Mutating a minibinder against CbiG

The target, cobalamin biosynthesis protein CbiG from Enterobacteriaceae (possibly a single domain): MVRRRIYRALSRCDQRGFIPVSDLARLPALDALICVTLRRSLPPLPVPHWKLVPQRVVAGIGCRRDTPCALLSTLLDRQLAAQRLDPLALKAIGSVSLKANEPGLRQLAHRCRVPFETFSAEALREHEHRFPASSFVRETVGVGSVSGPVAWLLSQGNLSGETLREQGVTITLGVTH

The starting 76-residue minibinder: QENDLKGLNSPDDKIAVFAIDEPPPSLEEILELTKQEIEQMKELKKIMKDPQKGQDIINYFELVKKQVEKRIKEEQ

The predicted pose of the binder on its target:
Amino acid sequence: MVRRRIYRALSRCDQRGFIPVSDLARLPALDALICVTLRRSLPPLPVPHWKLVPQRVVAGIGCRRDTPCALLSTLLDRQLAAQRLDPLALKAIGSVSLKANEPGLRQLAHRCRVPFETFSAEALREHEHRFPASSFVRETVGVGSVSGPVAWLLSQGNLSGETLREQGVTITLGVTH
Amino acid sequence: QENDLKGLNSPDDKIAVFAIDEPPPSLEEILELTKQEIEQMKELKKIMKDPQKGQDIINYFELVKKQVEKRIKEEQ
């Protein structure tokens, strides 16, 4: 079992305002914690706490024409849960420019209250070598994969987990600064 | 329930802020998150059964905000 390291967010301030992982024993002496995290769930904490969720998660999504928003939403939440990420952390979703008017993707972005961004097939092609290719996708959109390259561009290469591939939908997550 | 939030930088430090993820958020990002939480809690307080709980949370975040603003100024 790998324990996540706790990092100081205000380490340039008074050290007493931060609890590094090595000092977790100090938690019982506190009245409260403010936890800044992308995590979907916090471990049990012995003091009252409040979670703040930065919007740092991006999702590259590929799908077939007329894929329902309900399916996209279910699979996006599944992929977020698999990476233990809070849905509130979502910053943007993206796809290839051919999908700019895809109703399910536009509805998904609206429901998540995030921008929907698109990239040309040419821009995605510059990064397709990093991801498994699909001959069907290449024949349809002119690039071997969509979700991976989109997440790469949106996150500047900081990907989270593997690509979900299910029912004609692909979802790749990334984390920005 | 007395507001002891001034202790954030005191020897008896009663409130801590920490980030779990990597890389940690910038001071500016923490400030914006803090401001957003204050405004959201002000709206929620209007409909709470016990508005003092909302005010206590606002007071916590007002102190965090001041600390972060001070730190940003010191780094400029």

The site centred on a target strand, A32 to T37. The binder's strand paired with it through backbone hydrogen bonds, while two binder helices covered target I34, W50, L52 and P54. Charged target residues, including D31 and R56, bordered this largely hydrophobic surface.

All structures and changes in binding here were computed, not measured. Each round mutated the reference, meaning the best design so far.

Round 1 was F18Y+I20K+V68E. Binder F18 had touched target L33 and C35, I20 had touched target T37, and V68 had no steady partner. The predicted verdict was destabilizing for binding. No reliable pose emerged, so the contacts offered no explanation.

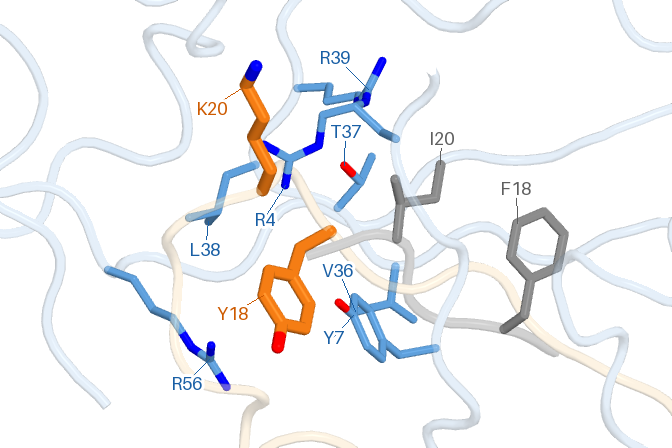
F18Y+I20K laid onto the earlier pose near target V36 and T37, with old side chains gray, new ones orange and target residues blue. The close-ups each come from a single predicted structure, whose polar contacts are dashed; a bond that most other predictions lack is treated as absent in the text.

Round 2 was A16V+D21N+E37L. Binder A16 had rested on target L30, while D21 hydrogen-bonded to target T37 and L38, and E37 to target W50. As I read the prediction, this was a loss for binding. The variant could not be placed confidently, leaving the cause open.

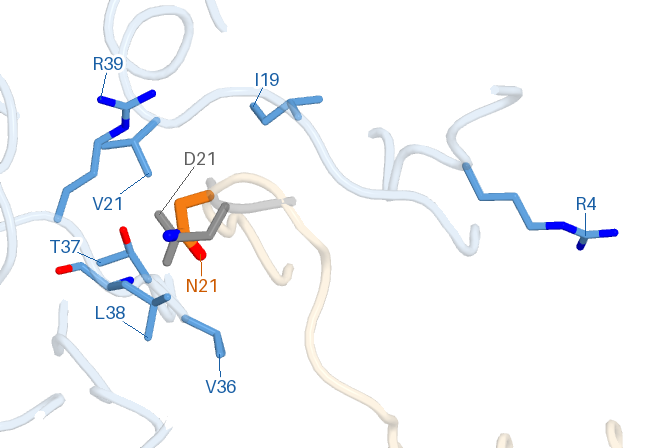
D21N beside target T37, L38 and R39.

Round 3 was D13A, at a loop residue that had touched target R16. For predicted binding, it was inconsequential, and the reference stayed. The pose shifted and alanine only grazed target D31, suggesting that the aspartate had contributed little.

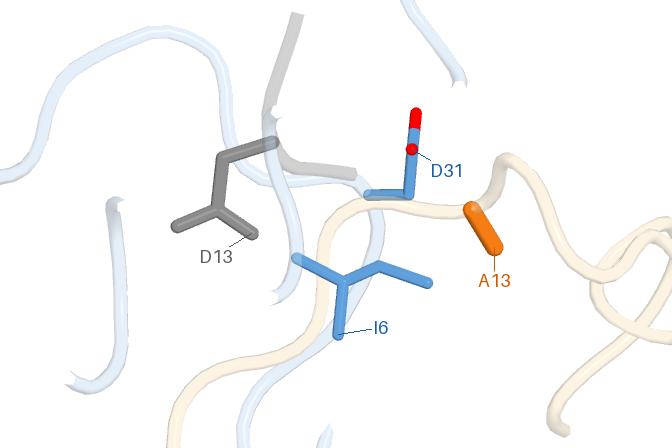
D13A near target I6 and D31, with the old binder laid onto the new pose.

Round 4 was F18A+Y60F+Q67K. Binder F18 had lain against target L33 and C35; on the second helix, Y60 had grazed target A32 and Q67 had no steady partner. The computed consequence for complex formation was a large gain, making this the reference. In a shifted pose, A18 kept the strand pairing, F60 settled on target A32 and I34, and binder L5 reached target W50. K67 remained free. Better hydrophobic packing probably helped, though this round isolated no mutation.

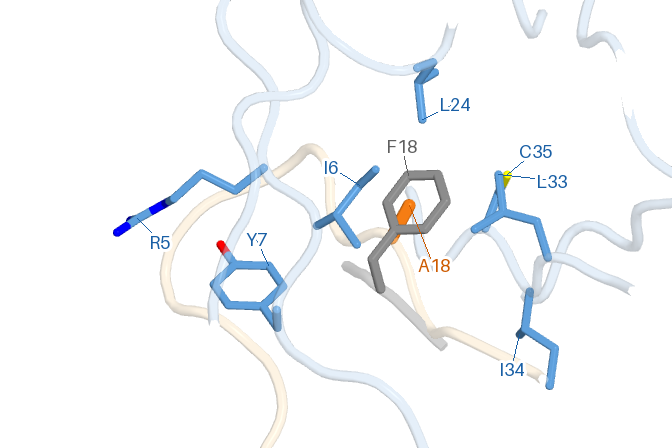
F18A beside target L33, I34 and C35.

Round 5 was D13K+A18V+Q36R. Binder D13 had sat near the like-charged target D31, A18 had touched target L33, and Q36, on the first helix, had no steady partner. The variant was predicted to stabilize binding and became the reference. K13 touched target D31, V18 added target C35, and R36 hydrogen-bonded to target Q55 and the V53 backbone. Relieved repulsion, fuller packing and the new bonds could each have contributed.

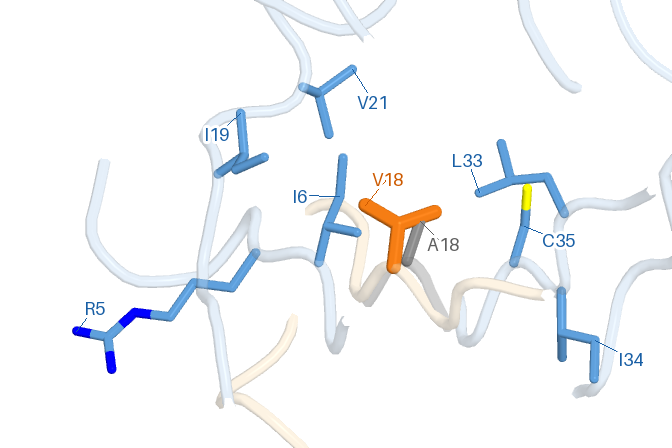
A18V beside target L33 and C35.

Round 6 was K13R+K14R+E74V. The lysines had touched target D31 and L30, respectively, while E74 had no steady partner. I read the computed result as a loss for binding. The pose shifted, R13 formed a salt bridge with target D31, and R14 bonded to the target A29 backbone. These seemingly favorable contacts did not explain the result.

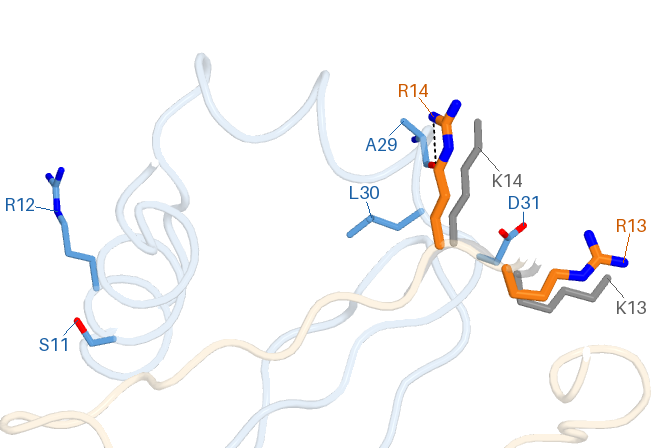
K13R+K14R near target A29, L30 and D31.

Round 7 was F60Y, at the ring covering target A32 and I34. For predicted binding, it was very harmful. Y60 kept only target I34, and binder N3 lost target H49. Tyrosine adds just a hydroxyl, which is costly to bury without a partner, so this patch probably preferred a wholly nonpolar ring.

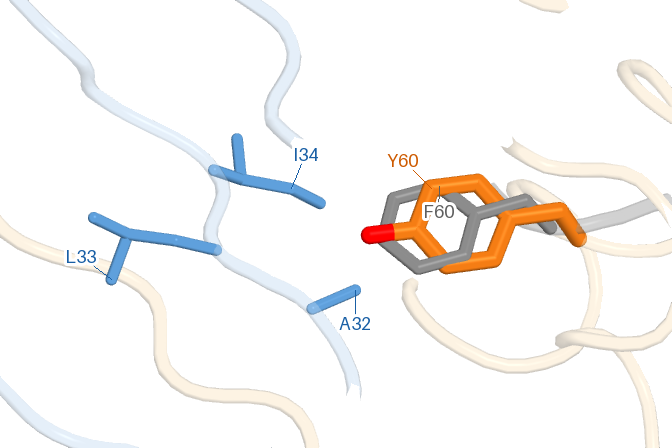
F60Y beside target A32, L33 and I34.

Round 8 was Q1I+L33E+R71V. Binder Q1 had touched target W50, binder L33 had covered target V36 and P54, and R71 had no steady partner. The modelled consequence for the complex was a large loss. I1 moved to target V47, V71 grazed target R8 and L10, and E33 met target V53 and P54 while bonding to the Q55 backbone. A charge on this nonpolar patch was a plausible, though unisolated, cause.

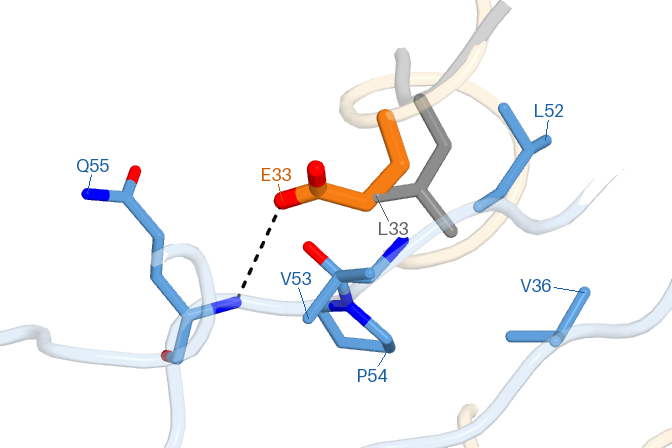
Binder L33E among target V36, V53, P54 and Q55.

Round 9 was K14Y+A19V+E22W. Binder K14 had touched target L30, A19 had grazed target V36, and E22 had touched target L38 and salt-bridged R56. The computed verdict was destabilizing for binding. Y14 hydrogen-bonded to target Y7, V19 paired with target I6, and W22 met target R3 and I6. Losing the salt bridge and some packing at binder positions 16 to 18 may have outweighed these additions.

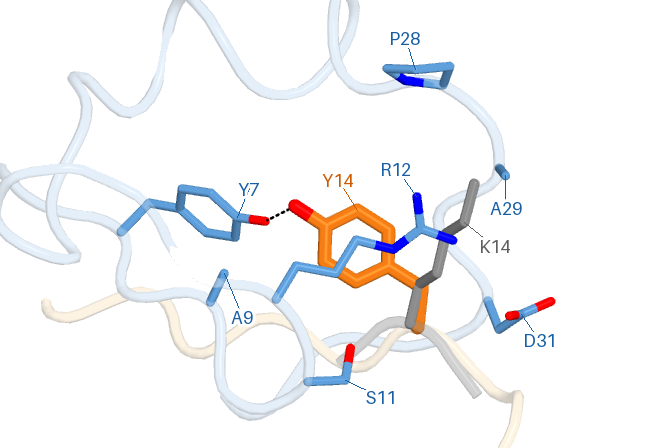
K14Y near target Y7, A9 and A29.

Round 10 was N3M+D21Y+E37F. Binder N3 had hydrogen-bonded to target H49, D21 had salt-bridged target R39, and E37 had bonded to target W50. The prediction, as I see it, was a large loss for binding. In a shifted pose, M3 touched target P48, Y21 spread over target V36 to L38, P54 and R56, and F37 kept only target L52. The new packing apparently could not replace the polar pairings.

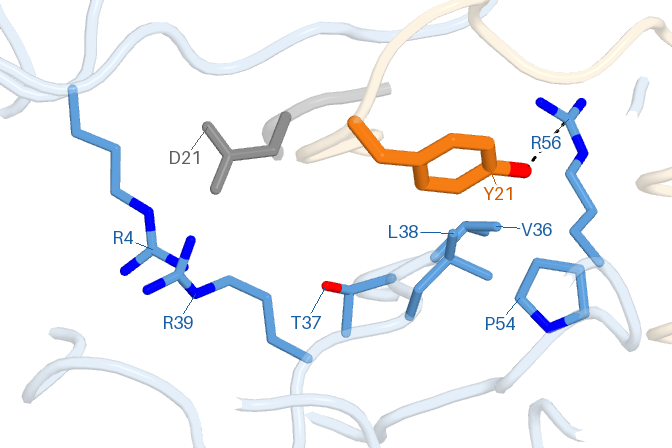
D21Y near target T37, L38, R39 and R56.

Round 11 was V18I+P23E+P24E. Binder V18 had touched target L33 and C35, P23 had grazed target R56, and P24 had touched target F18. For modelled binding, the set was inconsequential and was not kept. I18 preserved valine's contacts, E23 had no steady partner, and E24 met target R8. Position 18 seemed to accept either branched side chain.

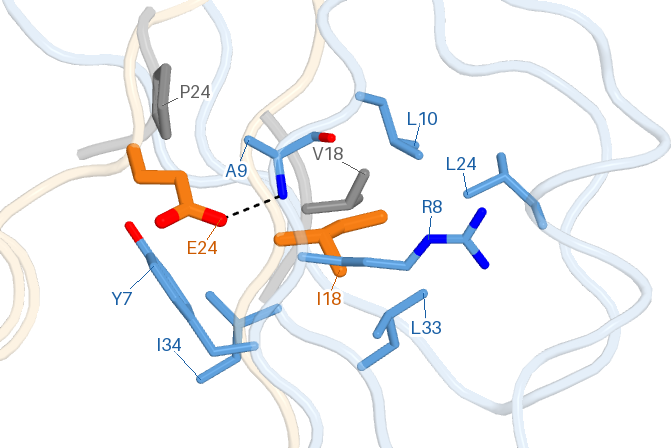
V18I+P24E near target R8, L33 and I34.

Round 12 was K14H+R71E+E74S. Binder K14 had touched target L30 and paired with target D31 and A32; the other two had no steady partners. The predicted consequence for the complex was essentially no difference, so the reference stayed. Despite a shifted pose, H14 kept those contacts, plausibly because the hydrogen bonds used its backbone.

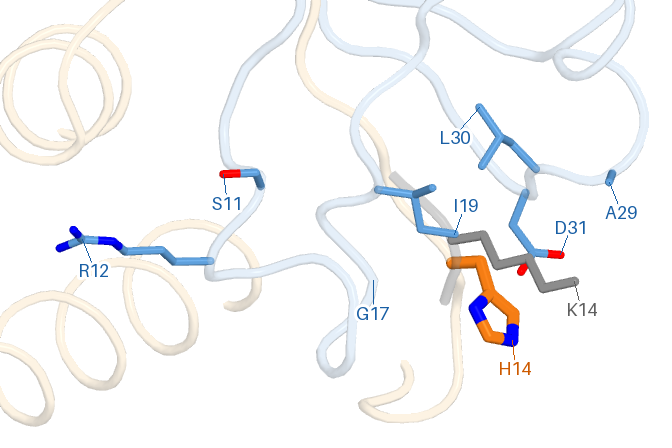
K14H beside target A29, L30 and D31.

Round 13 was P24Y+I57M+K67F. Binder P24 had touched target F18, I57 had touched target W50, and K67 had been free. The variant was predicted to destabilize binding. Y24 and M57 kept those partners and F67 reached target L10, but the pose shifted and binder N3 left target H49. The cause was unclear, since round 12 had tolerated a partial loss of that contact.

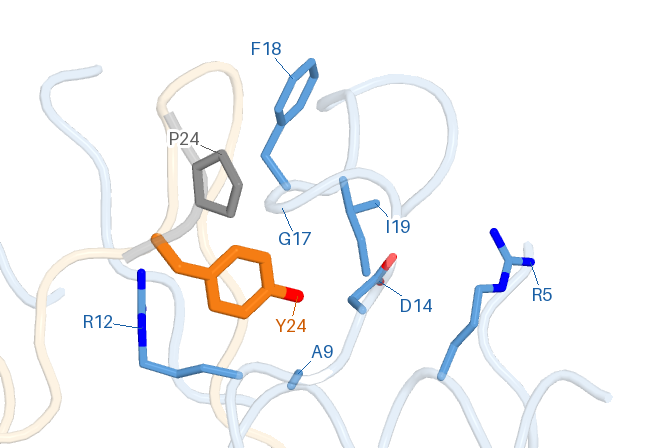
P24Y near target G17, F18 and I19.

Round 14 was P24V+R36K+E37R. Binder P24 had rested on target F18, while R36 hydrogen-bonded to target V53 and Q55, and E37 to target W50. I take the modelled result as a loss for binding. In a shifted pose, V24 met target G17, K36 kept only target Q55, and R37 only target L52. The first helix's missing hydrogen bonds may have been responsible.

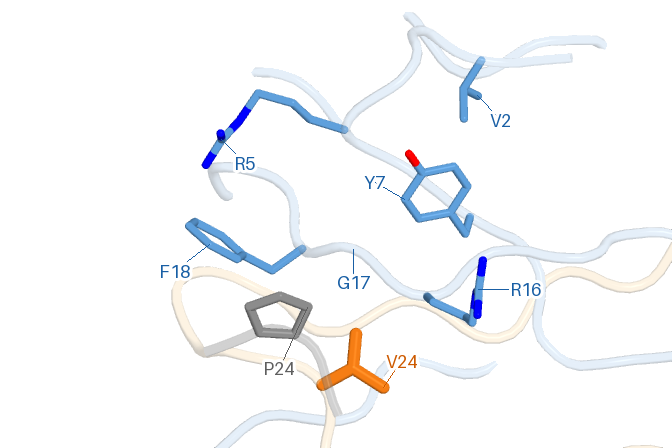
P24V near target R16, G17 and F18.

Round 15 was Q40R, at a first-helix position without a steady partner. For predicted binding, it was beneficial, and the variant became the reference. R40 lay against target L88, and binder R36 added packing against target Q55. Arginine's longer side chain probably extended the interface to a surface that glutamine had missed.

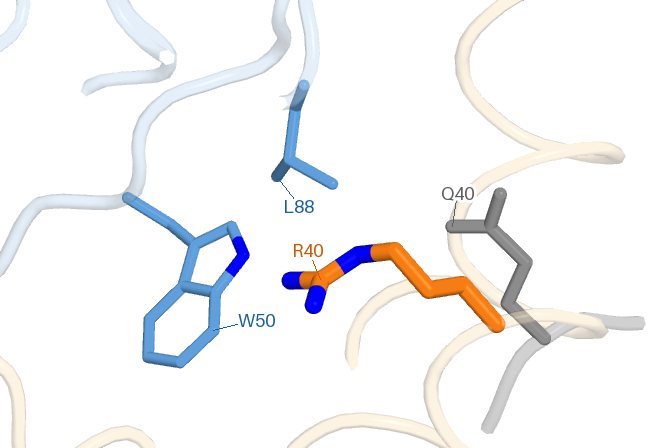
Q40R near target W50 and L88.

Round 16 was N3E+I20M+E75L. Binder N3 had touched target W50, I20 had touched target C35 and R39, and E75 had salt-bridged target R16. The computed consequence for complex formation was a loss. E3 and L75 had no steady partners, M20 met target C35, T37 and L42, and binder E22 lost its bridge to target R56. Weaker charge pairing was one possible reason.

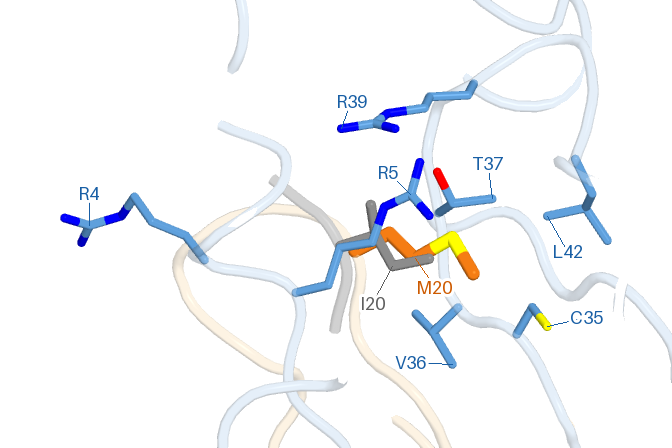
I20M among target C35, T37, R39 and L42.

The best design came from round 15 and was predicted to bind far better than the start. It carried D13K+F18V+Q36R+Q40R+Y60F+Q67K.

Its sequence: QENDLKGLNSPDKKIAVVAIDEPPPSLEEILELTKREIERMKELKKIMKDPQKGQDIINFFELVKKKVEKRIKEEQ

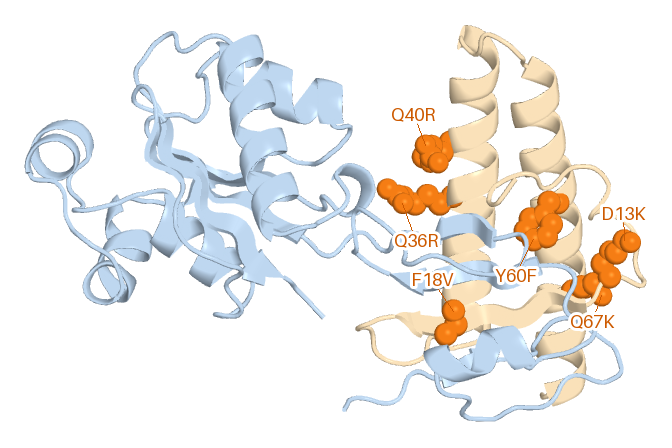
The final complex, with the target pale blue, the binder pale orange and side chains differing from the start as orange spheres.

The predictions favored a binder strand whose backbone, at positions 14, 16, 18 and 20, paired with target D31 to V36, with valine or isoleucine acceptable at 18. They also favored hydrophobic cover from binder L33, M41, I57, F60, F61 and V64 over target I34, W50, L52 and their neighbours. Single mutations gave the clearest preferences: phenylalanine over tyrosine at 60, and arginine over glutamine at 40.

Combined mutations pointed more tentatively to binder K13 beside target D31, R36 bonding to target V53 and Q55, E37 bonding to target W50, and acids at 21, 22 and 75 facing target arginines. The predictions argued against putting a hydroxyl or charge on the hydrophobic patches, and against trading those polar partners for bulky nonpolar side chains, even when the trade added contacts.